# Interface edits in a nanobody designed against a STAS-like protein

The target was a STAS-like domain-containing protein from Bacteroidota.

Target sequence: MILNISTVINQSNAISHSDGLRLYDYVITNLKGKDFILSFGGINRVSTAFLNASIGKLFVDGYFSESFIDKTSTKEIILKKIESVISNAKNPDIYNQAVNDAQQFC

Starting nanobody, numbered sequentially along the chain: QVQLQESGGGLVQAGGSLTLSCAVSGLTFSNNDMGWFRQAPGKEREFVAAISSLLGTTYYTDSVKGRFTISRDNAKNTVFLQMNSLKPEDTAVYYCAALVAVRDSDTGKIKKVVYWGQGTQVTVSS

Modelled complex:
């Protein structure tokens, strides 16, 4: 399913920390264990405070990955901010570690 | 069923170039980070390059920076590795990898899964 962030926070500017917690709480309460795609369609601006409280917290708690973002509806400037917030310094060592820790299929 | 198929390997003289391709099926290709790894005789498989799904950001191991370029074509479900200025030390079997985030339906937690290709041999003669 597609979850529209603008609908969850009832506005087009995703700025405040409290709106970020509203999105986090909505996901944990209603979508835990379900497949969903986050859409920033209808979002004009995002802040680091919002992203840390929402997407950042979901990543840290292990409930979300950037592969579940609808890139077709999301402005590039927003994608850059998302990558910055969830950036765990993706580098050769992280890819080696991810492969060593992952379930392997041939 | 997920399949990754490499092609483009072969024998090349030092200083030469090769382009590897990896065709991917059975995945939503545009959602996954893609990578190339290699395994030289008597060595463990090592990371070569990756390209992110979110913004197409590229990452390289130090020994290939400036010589290798990873790219992807989401319309063709294909990832590429352009290898220039090849050295005998680049001799290895090259593996394509798809790095997939999967939600555990029981816990809701994300787990990482890697799908591998069969590998393609690259041999660089002196």
């Amino acid at each position: 399913m597609i979850l529209n962030i603008s609908t969850v926070i009832n506005q087009s500017n995703a700025i405040s920390h409290s709106d970020g917690l509203r999105l986090y709480d909505y996901v944990i309460t209603n979508l835990k264990g379900k497949d969903f795609i986050l859409s920033f369609g209808g979002i004009n601006r995002v802040s680091t405070a919002f992203l840390n409280a929402s997407i950042g917290k979901l990543f840290v708690d292990g409930y979300f990955s950037e592969s579940f973002i609808d890139k077709t509806s999301t402005k590039e400037i927003i994608l850059k901010k998302i990558e910055s917030v969830i950036s765990n310094a993706k580098n050769p060592d992280i890819y080696n570690q991810a492969v060593n820790d992952a379930q392997q299929f041939c | 069923q997920v399949q990754l198929q490499e092609s483009g390997g072969g024998l090349v003289q030092a200083g030469g170039s090769l382009t590897l391709s990896c065709a991917v099926s059975g995945l939503t290709f545009s959602n996954n980070d893609m990578g190339w790894f290699r395994q030289a005789p008597g060595k463990e498989r090592e990371f070569v390059a990756a390209i992110s799904s979110l913004l197409g950001t590229t990452y390289y191991t130090d020994s290939v920076k400036g010589r290798f370029t990873i790219s992807r074509d989401n319309a063709k479900n294909t990832v590429f590795l352009q290898m220039n200025s090849l050295k005998p030390e680049d001799t290895a079997v090259y593996y394509c990898a798809a790095l997939v985030a999967v939600r555990d339906s029981d816990t809701g937690k994300i787990k990482k899964v890697v799908y591998w290709g069969q590998g393609t041999q690259v041999t660089v003669s002196s």

All structures and binding effects described here were computed; none was measured.

## Round 1: p.Leu54Ile/p.Arg103Lys

Binder Leu54, in CDR2, lay against target Lys71, Leu79, Ile82 and Glu83. In CDR3, Arg103 touched target Phe36 and hydrogen-bonded to the Lys34 and Tyr63 backbones. On this prediction, p.Leu54Ile/p.Arg103Lys would make binding weaker, so the starting design remained the current lead.

Ile54 gained target Glu66 but lost Lys71 and Ile82, while Lys103 reached only target Gly33 and Lys34. Either change in shape could have been responsible.

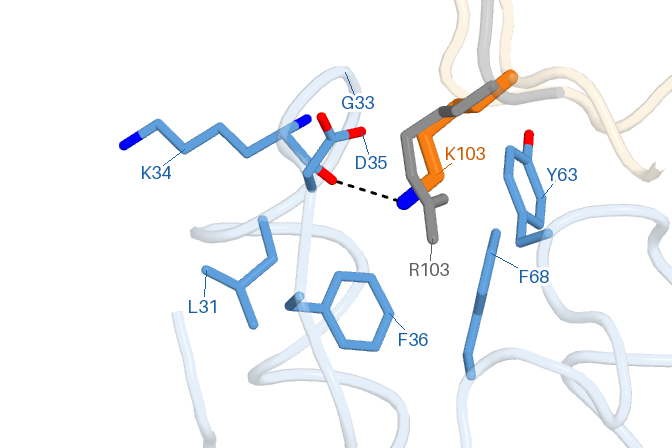
Binder p.Arg103Lys near target Gly33, Lys34 and Tyr63, with the old side chain gray, the new orange and target residues blue. Each close-up shows one of several predicted models, with close polar atoms joined by dashes; the discussion ignores those that don't recur across predictions.

## Round 2: p.Ala101Tyr/p.Ile110Trp

In CDR3, Ala101 grazed target Ser65, Ser67 and Phe68, while Ile110 nestled against target Gly62, Tyr63, Phe64 and Phe68. As modelled, p.Ala101Tyr/p.Ile110Trp probably impaired binding severely and was discarded.

The binder could not be placed reliably, leaving no contacts to interpret. One or both aromatic rings may have been too bulky.

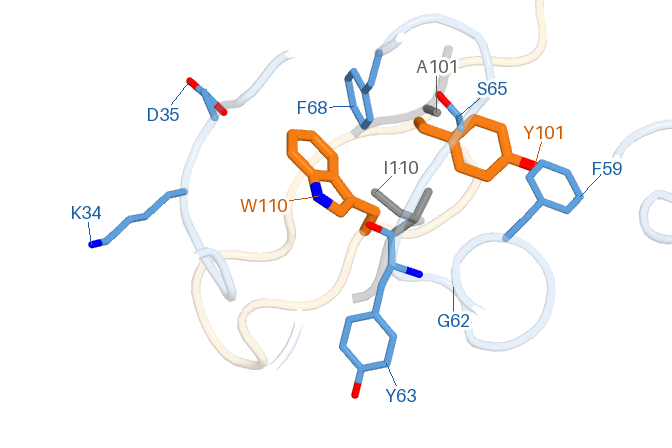
Binder p.Ala101Tyr/p.Ile110Trp with target Gly62, Tyr63, Ser65 and Phe68.

## Round 3: p.Leu99Lys/p.Ile110Leu

CDR3 Leu99 rested on target Tyr95, and binder Ile110 occupied its aromatic patch, bonding backbone to backbone with target Gly62. The p.Leu99Lys/p.Ile110Leu form was predicted to grip more tightly and became the current lead.

The binder shifted, and its Asp33 left target Lys90 and Tyr95. Despite the like charge of nearby target Lys90, Lys99 hydrogen-bonded to the target's Gln104 backbone and lay against Phe105. Leu110 retained the backbone bond and aromatic neighbours. Packing around target Phe105 may have helped, although neither edit was isolated.

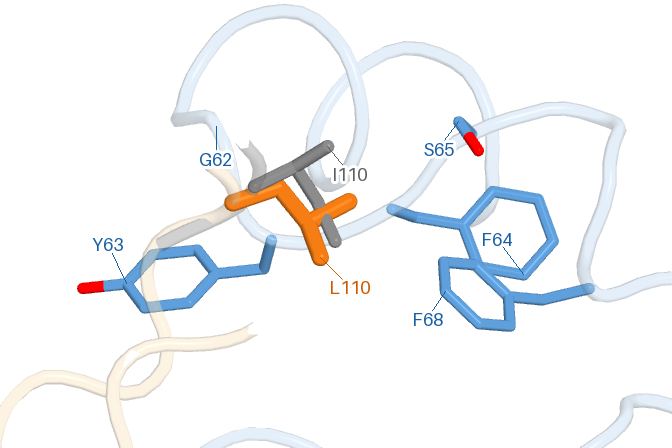
Binder p.Ile110Leu among target Gly62, Tyr63, Phe64 and Phe68.

## Round 4: p.Gly108Arg/p.Lys112Tyr

In CDR3, Gly108 scarcely reached target Gly33, Gly62 and Tyr63, while Lys112 hydrogen-bonded to the target's Cys106 backbone. Grafting p.Gly108Arg/p.Lys112Tyr onto the current lead improved its predicted grip, and both edits were kept.

Arg108 hydrogen-bonded to the target's Gly33 backbone; Tyr112 met target Phe59 and bonded to Glu66. Binder Ser52 also gained a hydrogen bond to target Glu83. Any of these might have contributed.

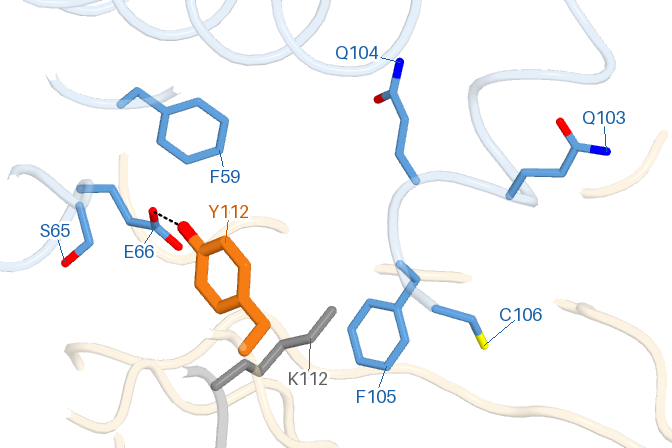
Binder p.Lys112Tyr with target Phe59, Glu66 and Cys106.

## Round 5: p.Arg103Gly/p.Val114Ile

Binder Arg103 now hydrogen-bonded to the target's Gly33 and Lys34 backbones and formed a salt bridge with Asp35. CDR3 Val114 touched target Phe105. By this prediction, p.Arg103Gly/p.Val114Ile would make binding far weaker, and the pair was dropped.

Ile114 still touched target Phe105, but Gly103 had no lasting contact, and binder Arg108 lost its hydrogen bond. Removing the arginine's polar anchorage seemed the likelier cause, though it was not tested alone.

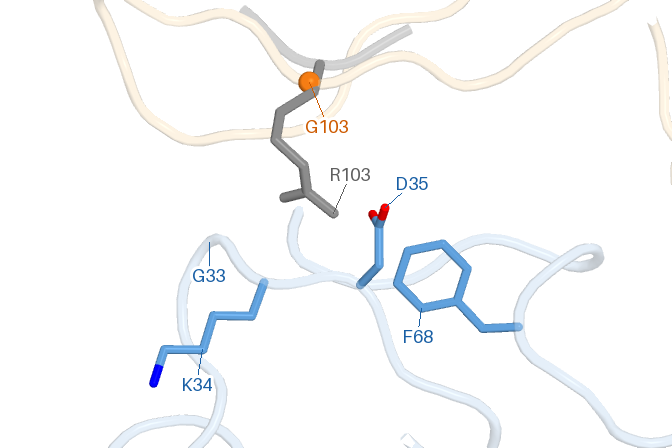
Binder p.Arg103Gly beside target Gly33, Lys34 and Asp35.

## Round 6: p.Arg108Tyr

Binder Arg108 donated a hydrogen bond to the target's Gly33 backbone. In the model, p.Arg108Tyr probably impaired binding, so arginine stayed.

Tyr108 leaned on target Lys32 and Gly33 without that bond, and binder Arg103 and Ser52 lost bonds to target Gly33 and Glu83, respectively. This target loop apparently preferred a flexible donor to a ring.

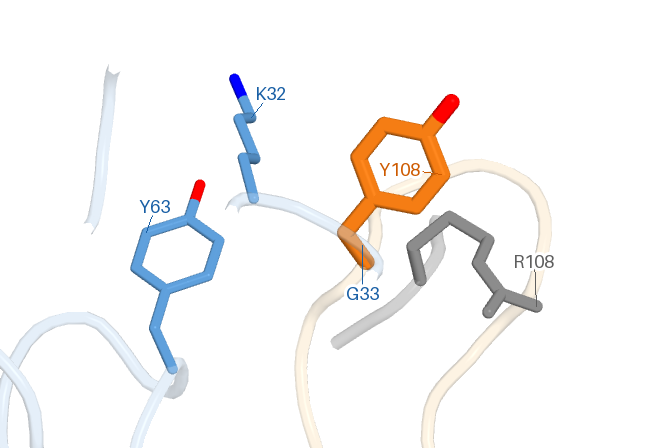
Binder p.Arg108Tyr near target Lys32, Gly33 and Tyr63.

## Round 7: p.Tyr112Gly

Binder Tyr112 contacted target Phe59 and hydrogen-bonded to Glu66. The p.Tyr112Gly form was expected to grip about as tightly, and the current lead stood.

Gly112 made no persistent contact, suggesting that the tyrosine contributed little overall. The gain in round 4 may therefore have come from adding Arg108 or removing Lys112 in the binder.

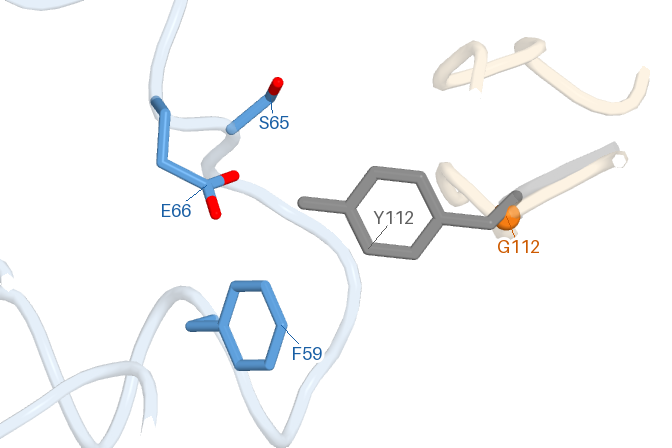
Binder p.Tyr112Gly with target Phe59, Ser65 and Glu66.

## Round 8: p.Leu55Val

CDR2 Leu55 lay along a target helix at Leu79, Lys80 and Glu83. Introducing p.Leu55Val improved the computed grip, and this design became the current lead.

Val55 kept target Leu79 and Lys80 but no longer reached Glu83. The shorter side chain may have preserved hydrophobic packing without crowding the carboxylate.

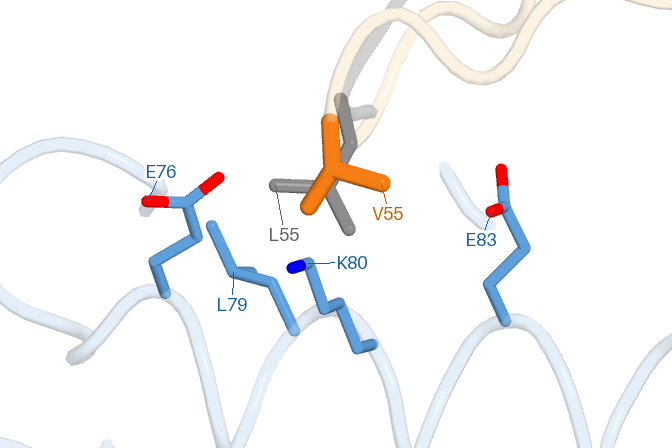
Binder p.Leu55Val beside target Leu79, Lys80 and Glu83.

## Round 9: p.Val55Leu/p.Lys99Arg

Binder Val55 touched target Leu79 and Lys80, while binder Lys99 hydrogen-bonded to the target's Gln104 and Phe105 backbones. On this prediction, p.Val55Leu/p.Lys99Arg would weaken binding; neither edit was retained.

Leu55 again reached target Glu83, and Arg99 traded the bond to target Gln104 for one to Tyr95. Reversing the previous edit could alone explain the decline, leaving the arginine's effect uncertain.

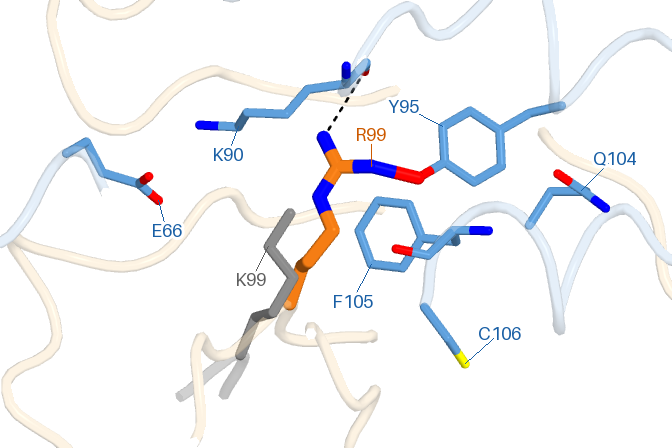
Binder p.Lys99Arg with target Tyr95, Gln104 and Phe105.

## Round 10: p.Ser52Ala/p.Tyr112Leu

CDR2 Ser52 hydrogen-bonded to target Glu83, and binder Tyr112 engaged target Phe59 and Glu66. As computed, p.Ser52Ala/p.Tyr112Leu probably impaired binding greatly and was set aside.

Ala52 only brushed target Glu83, as Leu112 did target Phe59 and Lys90. Since glycine had been tolerated at 112, the missing serine hydroxyl was the stronger suspect, although leucine might have carried its own penalty.

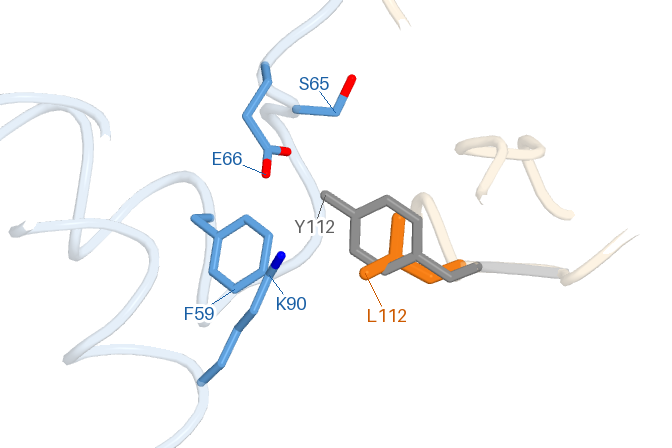
Binder p.Tyr112Leu near target Phe59, Glu66 and Lys90.

## Round 11: p.Tyr59Arg/p.Arg108Lys

CDR2 Tyr59 rested against target Asp101, and binder Arg108 bonded to target Gly33. Grafting p.Tyr59Arg/p.Arg108Lys onto the current lead left its predicted grip essentially unchanged, and the pair was not adopted.

Arg59 hydrogen-bonded to the target backbone from Gln104 to Cys106, whereas Lys108 made only glancing contact. A gain may have offset a loss, or both effects may have been small.

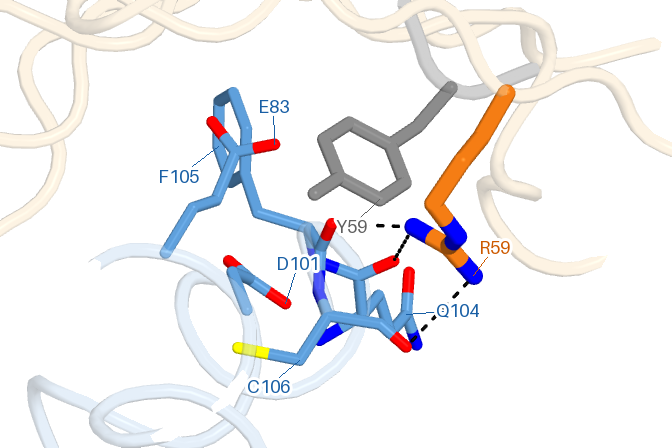
Binder p.Tyr59Arg with target Asp101, Gln104, Phe105 and Cys106.

## Round 12: p.Val55Gly

Binder Val55 sat against target Leu79 and Lys80. According to the model, p.Val55Gly would make binding weaker, so valine remained.

Gly55 formed a backbone hydrogen bond to target Glu83 but gave up the packing, and binder Ser30 lost its bond to target Lys71. With leucine also less favourable, the site appeared to suit an intermediate size.

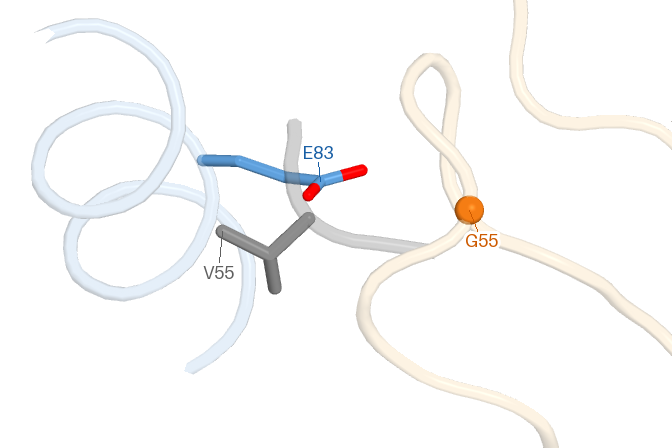
Binder p.Val55Gly near target Glu83, with the old binder superposed on the new pose.

## Round 13: p.Leu54Tyr/p.Tyr112Arg

Binder Leu54 fitted among target Glu66, Ile69, Lys71, Ile82 and Glu83; binder Tyr112 met target Phe59 and Glu66. In the prediction, p.Leu54Tyr/p.Tyr112Arg probably impaired binding severely and was rejected.

Tyr54 lost target Ile69 but gained Leu79, Ile86 and a bond to the Glu66 backbone. Arg112 formed a salt bridge with target Glu66 and bonded to the Phe64 backbone. These seemingly favourable contacts did not explain the result.

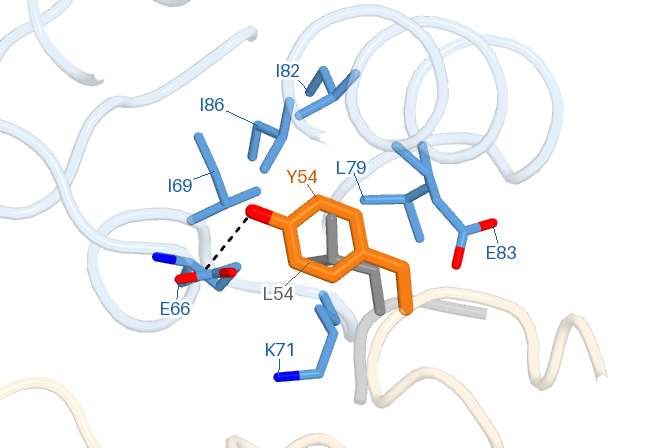
Binder p.Leu54Tyr among target Glu66, Ile69, Ile82 and Ile86.

## Round 14: p.Lys99Phe

Binder Lys99 lay against target Phe105 and bonded to the Gln104 and Phe105 backbones. The p.Lys99Phe form was modelled as gripping less tightly and was not kept.

The binder repositioned: Phe99 settled on target Tyr95 and Ala98, while binder Asp33 and Phe37 left target Phe105. A ring unable to donate hydrogen bonds presumably held the target's C-terminus less well.

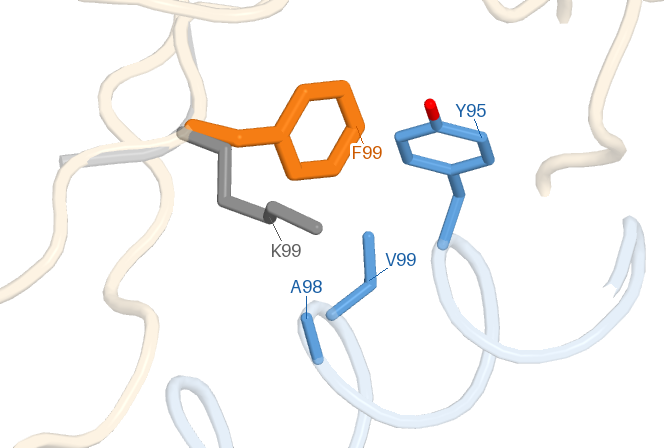
Binder p.Lys99Phe with target Tyr95, Ala98 and Val99, the old binder overlaid on the new pose.

## Round 15: p.Lys99Gly

Binder Lys99 again started out bonded to target Gln104 and Phe105, close to positively charged Lys90. Placing p.Lys99Gly in the current lead loosened its predicted grip, so lysine stayed.

Gly99 had no stable contact. Binder Asp33 regained a salt bridge with target Lys90, but this apparently could not replace the lysine's hydrogen bonds and packing.

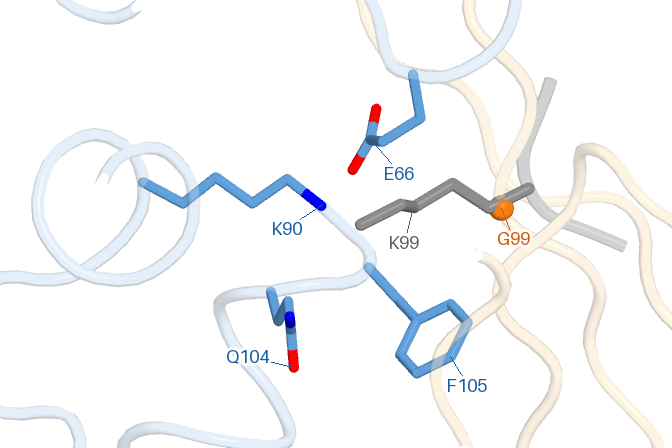
Binder p.Lys99Gly near target Lys90, Gln104 and Phe105.

## Round 16: p.Leu110Asn

Binder Leu110 contacted target Gly62, Tyr63, Phe64 and Phe68. On this prediction, p.Leu110Asn would make binding weaker, and leucine was retained.

Asn110 preserved the backbone bond to target Gly62 and added one from its side chain, but lost the aromatic neighbours. Hydrophobic packing seemed to matter more here than extra polar bonding.

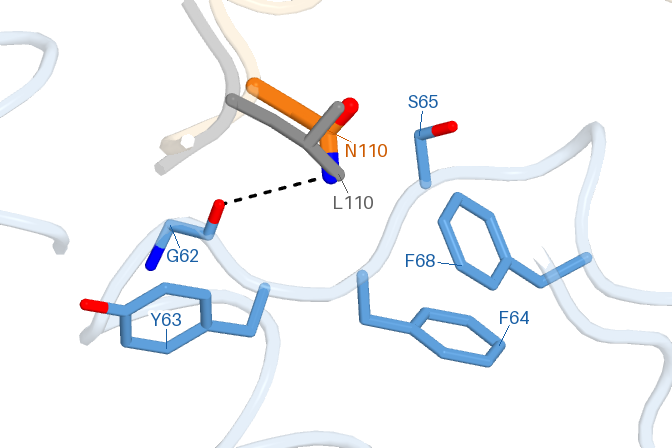
Binder p.Leu110Asn among target Gly62, Tyr63, Phe64 and Phe68.

## The resulting design and the target's preferences

The best design, from round 8, carried p.Leu55Val/p.Leu99Lys/p.Gly108Arg/p.Ile110Leu/p.Lys112Tyr. It was predicted to bind far better than the starting nanobody, through a confidently modelled interface.

Final sequence: QVQLQESGGGLVQAGGSLTLSCAVSGLTFSNNDMGWFRQAPGKEREFVAAISSLVGTTYYTDSVKGRFTISRDNAKNTVFLQMNSLKPEDTAVYYCAAKVAVRDSDTRKLKYVVYWGQGTQVTVSS

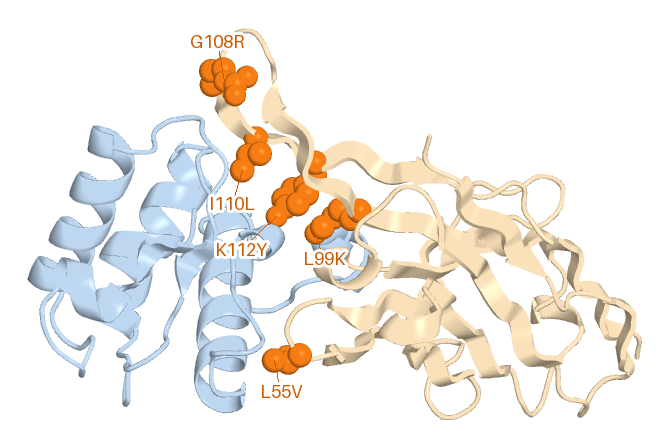
The final complex, with the target pale blue, the binder pale orange and side chains differing from the start as orange spheres.

The predictions favoured lysine at binder position 99 to hold the target's C-terminal backbone, arginine at 108 to reach target Gly33, an aliphatic side chain at 110 for the aromatic patch, and compact valine at 55 against the helix. Paired edits suggested, less firmly, keeping binder Arg103 for target Gly33 to Asp35, Ser52 for target Glu83, and Leu54 for the neighbouring hydrophobic surface. Binder Tyr112 appeared dispensable despite its contacts.

The predictions disfavoured glycine at binder positions 55 and 99, aromatic rings at 99 and 108, and polar asparagine at 110. Added aromatic bulk at 54, 101 or 110 also warranted caution, although each was tried only alongside another edit.